User: My target is a ferritin-like diiron domain-containing protein from unclassified Candidatus Omnitrophota: MALDKGKIIKLMNEGLAMEYASQIQYLTQAAITTGPYADGLMARFAEIASDEMEHAKILRTRIAALGGVPTTKVGEIQIHKDSMQAVKINLRYERDTVDFYRKLLNLIPHDEVILYEAIEHVLQDSEEHVEELERLVGK
The starting binder is a nanobody: QLQLVESGGGLVQAGGSLRLSCTASGSTLFMGWFRQGPGKEREFVAVIAVDDGITYYVDSVKGRFTISRDNAKNTLYLQMNSLKSEDTAVYYCAALASPENPVYLYWGKGTRVTVSS

Backbone model:
Amino acid sequence: MALDKGKIIKLMNEGLAMEYASQIQYLTQAAITTGPYADGLMARFAEIASDEMEHAKILRTRIAALGGVPTTKVGEIQIHKDSMQAVKINLRYERDTVDFYRKLLNLIPHDEVILYEAIEHVLQDSEEHVEELERLVGK
Amino acid sequence: QLQLVESGGGLVQAGGSLRLSCTASGSTLFMGWFRQGPGKEREFVAVIAVDDGITYYVDSVKGRFTISRDNAKNTLYLQMNSLKSEDTAVYYCAALASPENPVYLYWGKGTRVTVSS
Repeated sequence: MALDKGKIIKLMNEGLAMEYASQIQYLTQAAITTGPYADGLMARFAEIASDEMEHAKILRTRIAALGGVPTTKVGEIQIHKDSMQAVKINLRYERDTVDFYRKLLNLIPHDEVILYEAIEHVLQDSEEHVEELERLVGK
Repeated sequence: QLQLVESGGGLVQAGGSLRLSCTASGSTLFMGWFRQGPGKEREFVAVIAVDDGITYYVDSVKGRFTISRDNAKNTLYLQMNSLKSEDTAVYYCAALASPENPVYLYWGKGTRVTVSS
């Protein structure tokens, strides 16, 4: 199957904007979160923000390899000071991110090995973030 | 352990400008400015991702404040223009760093900015 580079670059740039927003959201929430378990959540949010930075680097590299220009746009950010509201906001965001990357991965032929594995890795990390956040909310 | 030292705070008239600095003792992943005004909770002001230079600002300072970084000096700046009385606060430098896993968030002691009418 032939790769639709124009469509894939556009979607990867949407994902990149999501990753930029996510890293800033997690960092900011780590810095201002109060309430139950705030210190532990601060540490976990900071670690996840670091993961989102690595995802952005992966996306920039793959967009450039396809001949695209990585976006500098930052997607929507939602910040809440209450620790449990912050966890719920982040969980919803990560679930949306998982859905986004699943759809993107379905558009990439398996023989595009470098690109496929790069998006699969980002998806896998996002799924792990969902599992971790679900445990924090008691699901 | 990462050390963050802020400077540049002071008294300034409304409409004026001030430049804050924060020097980090080591490598950082993100740096940013937060502030706490009288009787208020600490709030986000601006952040910069060190590796890719992506910035983000709280709406109330967009167009007036500019965050930047000198990578060679590990120094974060906040250029504050068109200052208003509501900008009066203690400004804190914050950094996300991972000298050895895991990642931690570090804070400076703060620098006071007072905007007079």
How does it sit on the target?

Expert: It lies across a mostly helical surface. With each chain numbered sequentially, binder Phe30 and Leu96 meet target Leu27, while binder Phe34, Phe44, Leu105 and Trp107 cover target Thr28, Ala30, Ala31 and Ile32. Binder Val47 and Tyr56 rest against target Ile24. Salt bridges join binder Asp51 and Asp52 to target Arg60, and binder Glu41 to target Lys81. All structures and binding changes here are predictions, not measurements.

User: Can you tell me whether Pro99Val makes it a weaker binder?

Expert: Not weaker, just equivalent in the prediction. Neither proline nor valine keeps a lasting contact with the target, so the starting design remains the current lead.

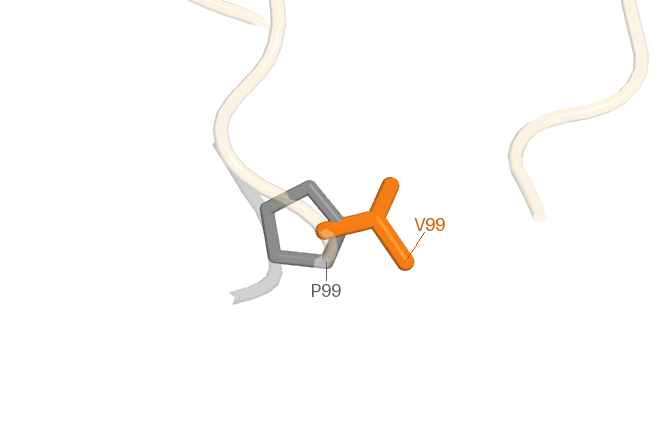
Binder mutation Pro99Val, with the old side chain gray and the new one orange; target residues, otherwise blue, are too distant to appear. Throughout, dashed lines are the polar contacts of just the one model drawn; some don't hold up in repeat predictions, and the text doesn't count them.

User: Is Ser98Arg likely to harm binding?

Expert: No, it is predicted to help. Serine has no stable partner, whereas the longer arginine reaches target Ser50 with a hydrogen bond, which probably explains the gain. This variant becomes the current lead.

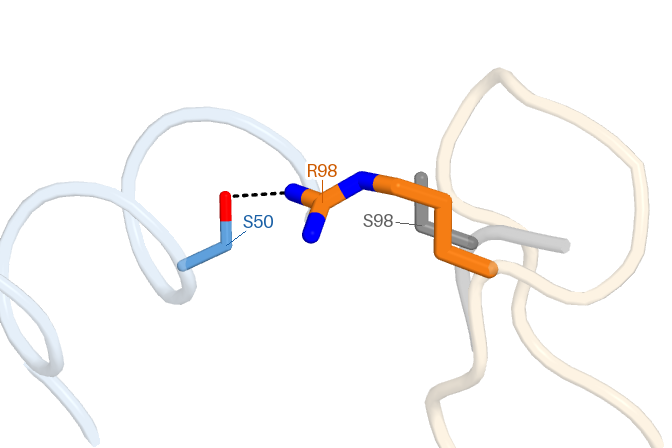
Binder Ser98Arg beside target Ser50.

User: Is the Asp52Glu variant going to bind worse?

Expert: No, it is expected to bind about equally. Both acids lie against target Tyr20 and form a salt bridge with target Arg60. A hydrogen bond to target Gln23 disappears, apparently at little net cost. The current lead keeps Asp52.

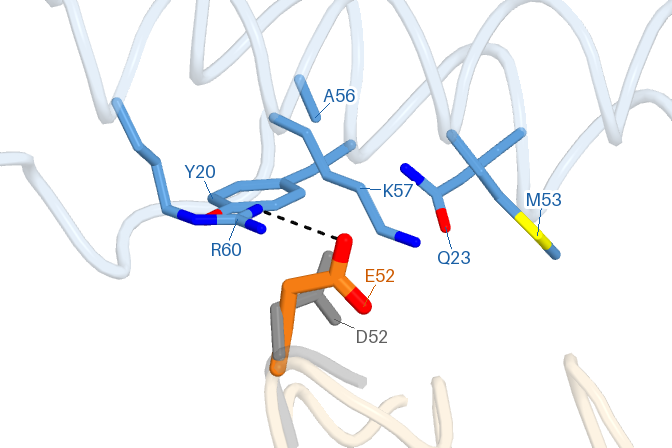
Binder Asp52Glu with target Tyr20, Gln23 and Arg60 among its neighbors.

User: Suppose Leu96Phe goes in. What happens to binding?

Expert: Predicted binding stays put. The ring retains leucine's contacts with target Leu27 and Ala46 and adds target Ala30, without evident benefit. Leu96 stays.

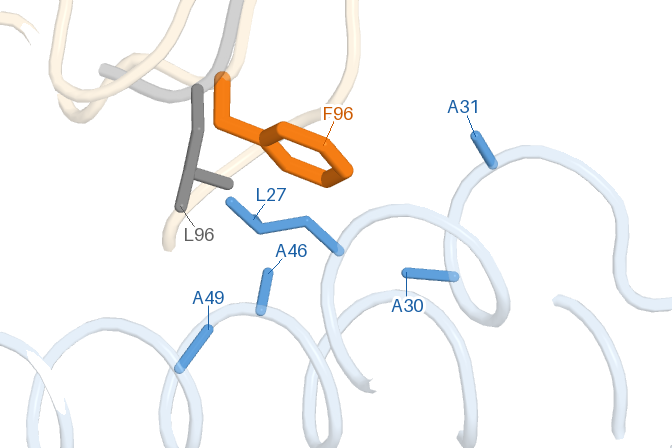
Binder Leu96Phe near target Leu27, Ala30 and Ala46.

User: I wonder whether Ile54Val weakens the binder.

Expert: It is predicted to be stronger, in fact. Isoleucine touches target Tyr20 and Thr72; with the smaller valine, the binder shifts and this position meets target Arg60 instead. Binder Tyr56 gains a hydrogen bond to target Gln23, and several nonpolar contacts are exchanged, so the benefit may come from the overall repositioning. Val54 joins Arg98 in the current lead.

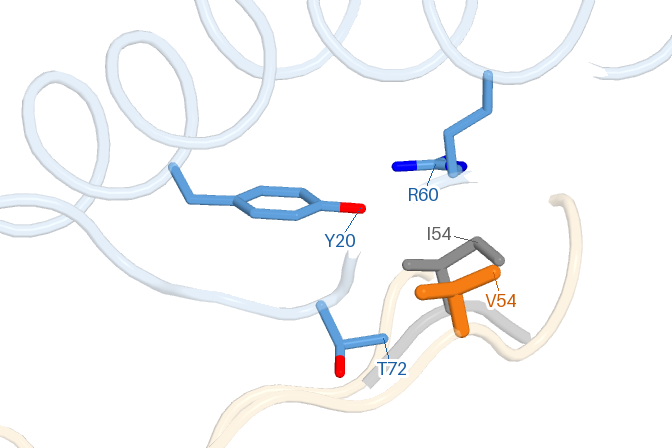
Binder Ile54Val with target Tyr20, Arg60 and Thr72, the old binder overlaid on the new pose.

User: Is Asp51Glu likely to be harmful?

Expert: Yes, the prediction is weaker binding. Aspartate both nestles against target Lys57 and pairs with its charge, while glutamate keeps only the salt bridge. Binder Tyr56 also loses its hydrogen bond. The extra methylene may spoil the spacing, and Asp51 stays.

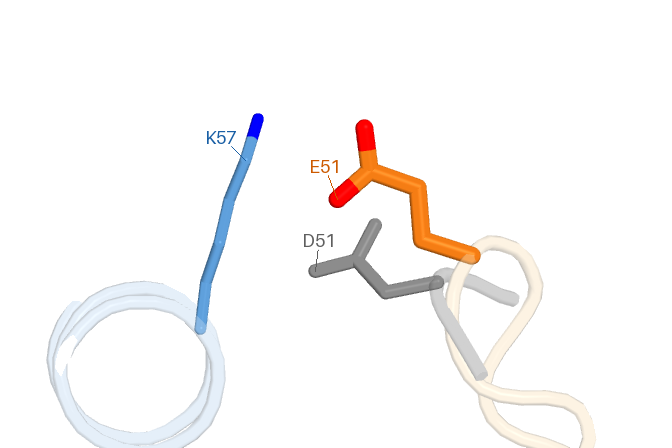
Binder Asp51Glu beside target Lys57, the old binder overlaid on the new pose.

User: Will the Leu96Met variant bind worse?

Expert: Yes, worse as modelled. Leucine now touches target Leu27, Ala46 and Ser50. Methionine trades target Ala46 for Ala49, and the binder moves, losing contacts at its Phe44, Val54 and Tyr56 while gaining others. The longer, flexible chain may fit less snugly, so Leu96 remains.

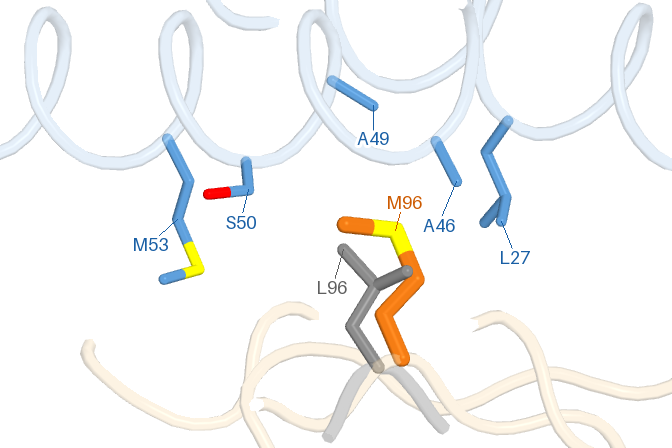
Binder Leu96Met among target Leu27, Ala46, Ala49 and Ser50.

User: What happens to binding with Tyr56Asn?

Expert: Predicted binding drops sharply. Tyrosine spans target Tyr20, Gln23, Ile24 and Val74, hydrogen bonding to Gln23. The shorter asparagine keeps the other partners but loses Gln23 altogether, which plausibly matters in this pose. The current lead is unchanged.

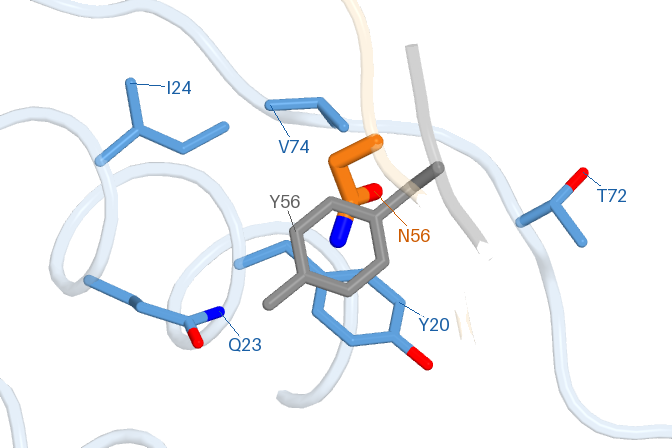
Binder Tyr56Asn with target Tyr20, Gln23, Ile24 and Val74.

User: Would Leu96Phe make a weaker binder now that Val54 is present?

Expert: Yes, a far weaker one, by prediction. The ring again reaches target Leu27, Ala30 and Ala46, but leucine's contact with target Ser50 goes. The binder shifts, breaking the salt bridge from its Asp51 to target Lys57. Bulk that was tolerated earlier seems disruptive alongside Val54, and the mutation is not kept.

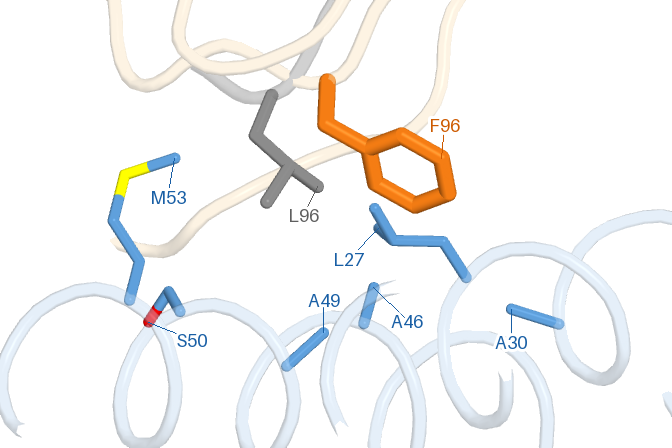
Binder Leu96Phe among target Leu27, Ala30, Ala46 and Ser50.

User: Are Phe30Tyr and Thr55Val together likely to hurt?

Expert: Yes, they are expected to reduce binding. Tyrosine keeps phenylalanine's contacts with target Leu27 and Met53 and adds a hydrogen bond to target Gln23, but binder Tyr56 loses its own bond to that residue. Binder position 55 only grazes the target, at Thr72 before and Val74 after. Neither mutation can be blamed alone, and neither is retained.

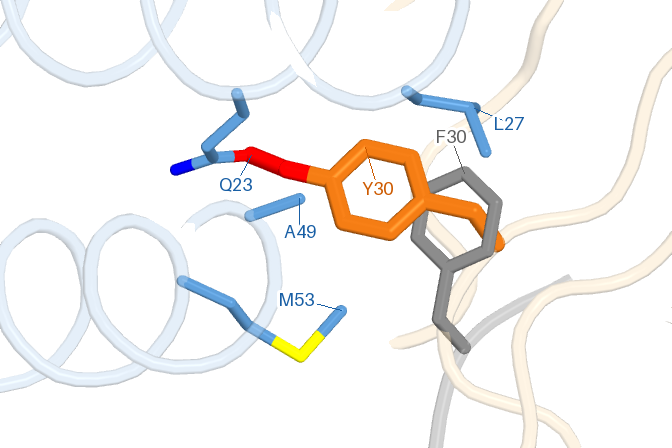
Binder Phe30Tyr near target Gln23, Leu27 and Met53.

User: Is the Leu29Gln variant going to bind worse?

Expert: No, better, according to the prediction. Leucine has no consistent contact in the current lead, and glutamine just brushes target Ser50. A polar amide may suit that neighbor, though so faint a contact hardly explains the gain. Gln29 is carried forward.

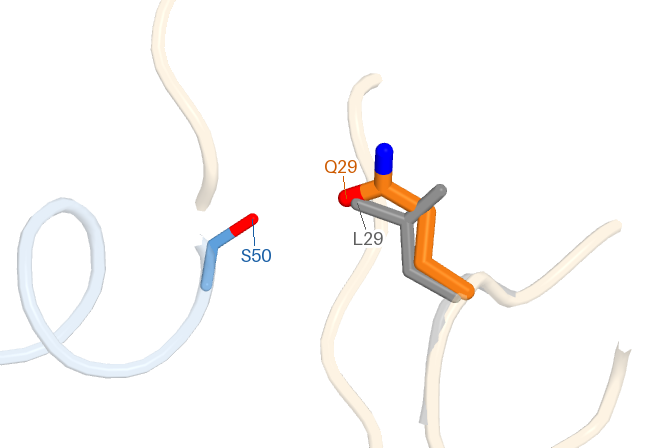
Binder Leu29Gln beside target Ser50.

User: If Phe30Tyr comes with Leu105Ser, what happens?

Expert: Computed binding falls steeply. In the current lead, binder Phe30 and Leu105 both touch target Leu27, and Phe30 also meets target Met53. The variant cannot be placed reliably, so its contacts are unknown. Added polarity around Leu27 may be costly, but the two effects cannot be separated. Both mutations are dropped.

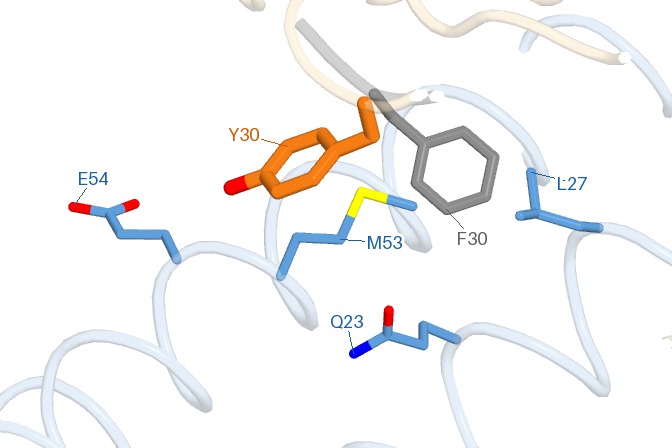
Binder Phe30Tyr with target Gln23, Leu27, Met53 and Glu54, the variant overlaid on the earlier design's pose.

User: Could you tell me whether Phe30Ile plus Ala49Leu weakens binding?

Expert: The pair actually strengthens predicted binding. Isoleucine keeps target Leu27 but gives up Met53. Binder Ala49 scarcely reaches target Arg60, whereas leucine settles against target Tyr20 and Gln23. The pose shifts: binder Gln29 now hydrogen bonds to target Ser50 and touches Met53, while binder Tyr56 loses target Tyr20 and its bond to Gln23. Redistributing bulk may improve the fit, though neither mutation earns the credit alone. Both enter the current lead.

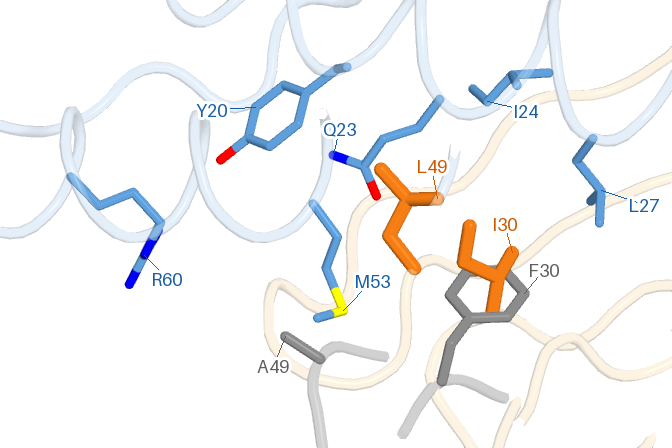
Binder Phe30Ile and Ala49Leu with target Tyr20, Gln23, Leu27 and Met53.

User: Is Tyr56Asn likely to be harmful in this setting?

Expert: No, here it is predicted to be neutral. Tyrosine touches target Ile24, Val74 and Ile77, and asparagine only Ile24. The hydrogen bond to target Gln23 is already gone, which may be why the mutation now costs so little. The current lead keeps Tyr56.

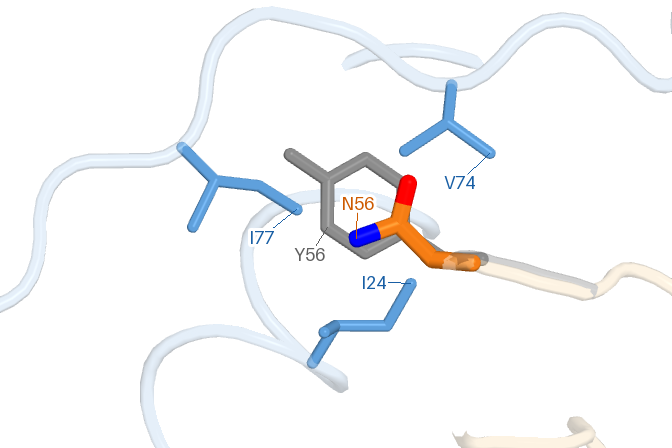
Binder Tyr56Asn near target Ile24, Val74 and Ile77.

User: Will the current lead bind worse with Pro99Val?

Expert: No, about equally as modelled. Once again neither side chain engages the target in a sustained way, and Pro99 stays.

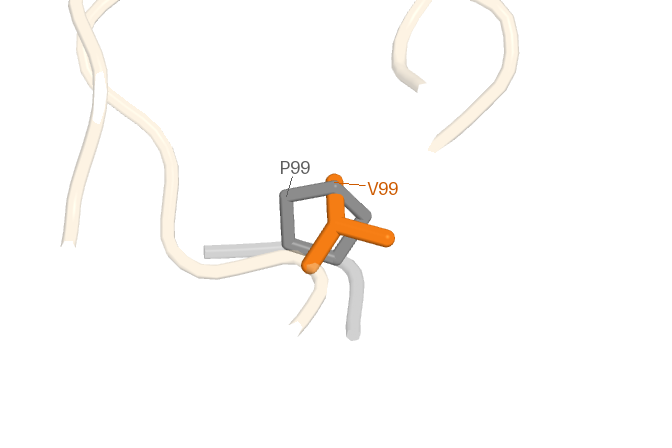
Binder Pro99Val, with no target residue near enough to draw.

User: What does introducing Asp52Leu do to binding?

Expert: Predicted binding decreases. Aspartate hydrogen bonds to target Tyr20 and forms a salt bridge with target Arg60. Leucine touches both but can make neither polar interaction. Since glutamate was tolerated earlier, the charge probably matters. Asp52 is retained.

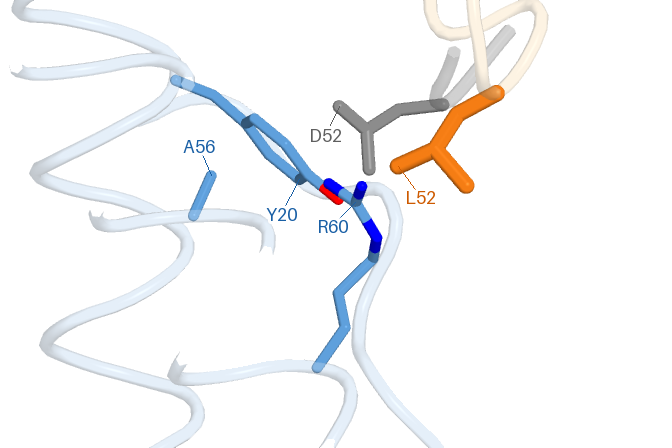
Binder Asp52Leu with target Tyr20, Ala56 and Arg60.

User: Does Tyr56Ile make this a weaker binder?

Expert: Yes, much weaker in the prediction. Isoleucine keeps target Ile24 and Val74 and loses Ile77. Asparagine loses more without penalty, so the contacts do not explain this result. Tyr56 stays.

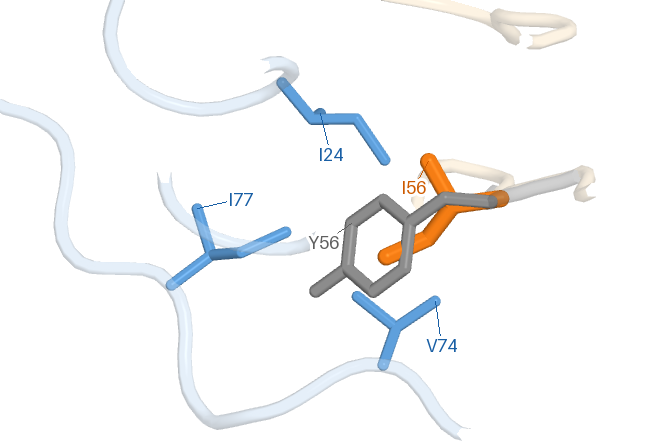
Binder Tyr56Ile near target Ile24, Val74 and Ile77.

User: Which design comes out best overall?

Expert: The one carrying Leu29Gln, Phe30Ile, Ala49Leu, Ile54Val and Ser98Arg. It is predicted to bind far better than the start, with a confidently modelled interface.
Its sequence is: QLQLVESGGGLVQAGGSLRLSCTASGSTQIMGWFRQGPGKEREFVAVILVDDGVTYYVDSVKGRFTISRDNAKNTLYLQMNSLKSEDTAVYYCAALARPENPVYLYWGKGTRVTVSS

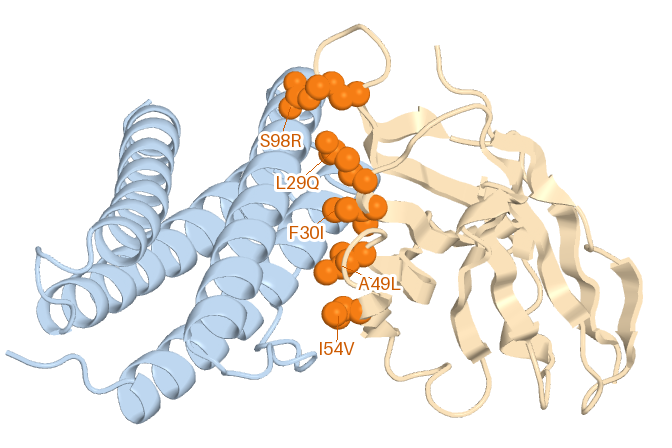
The whole final complex, with the target pale blue, the binder pale orange and side chains that differ from the start as orange spheres.

User: So what does this target want from a binder?

Expert: The predictions favor nonpolar coverage of its helices. Binder Ile30, Leu96 and Leu105 surround target Leu27, while binder Phe34, Phe44 and Trp107 cover the patch formed by target Thr28, Ala31 and Ile32. Near target Tyr20, they favor a compact valine at binder position 54 and leucine at 49, the latter assessed only together with Ile30.

Polar partners complete the modelled interface. Binder Gln29 and Arg98 hydrogen bond to target Ser50, and Arg98 also pairs with target Glu47. Binder Glu41, Asp51 and Asp52 meet target Lys81, Lys57 and Arg60, respectively.

On the binder, the predictions argue against lengthening Asp51, removing the charge at 52, putting methionine or phenylalanine at 96, or using either tested combination containing Tyr30. Tyrosine is the safest choice at 56, where isoleucine fares badly and asparagine is tolerated in only one setting. A mutation's predicted effect can change once the binder shifts, so it needs judging against the design that will carry it.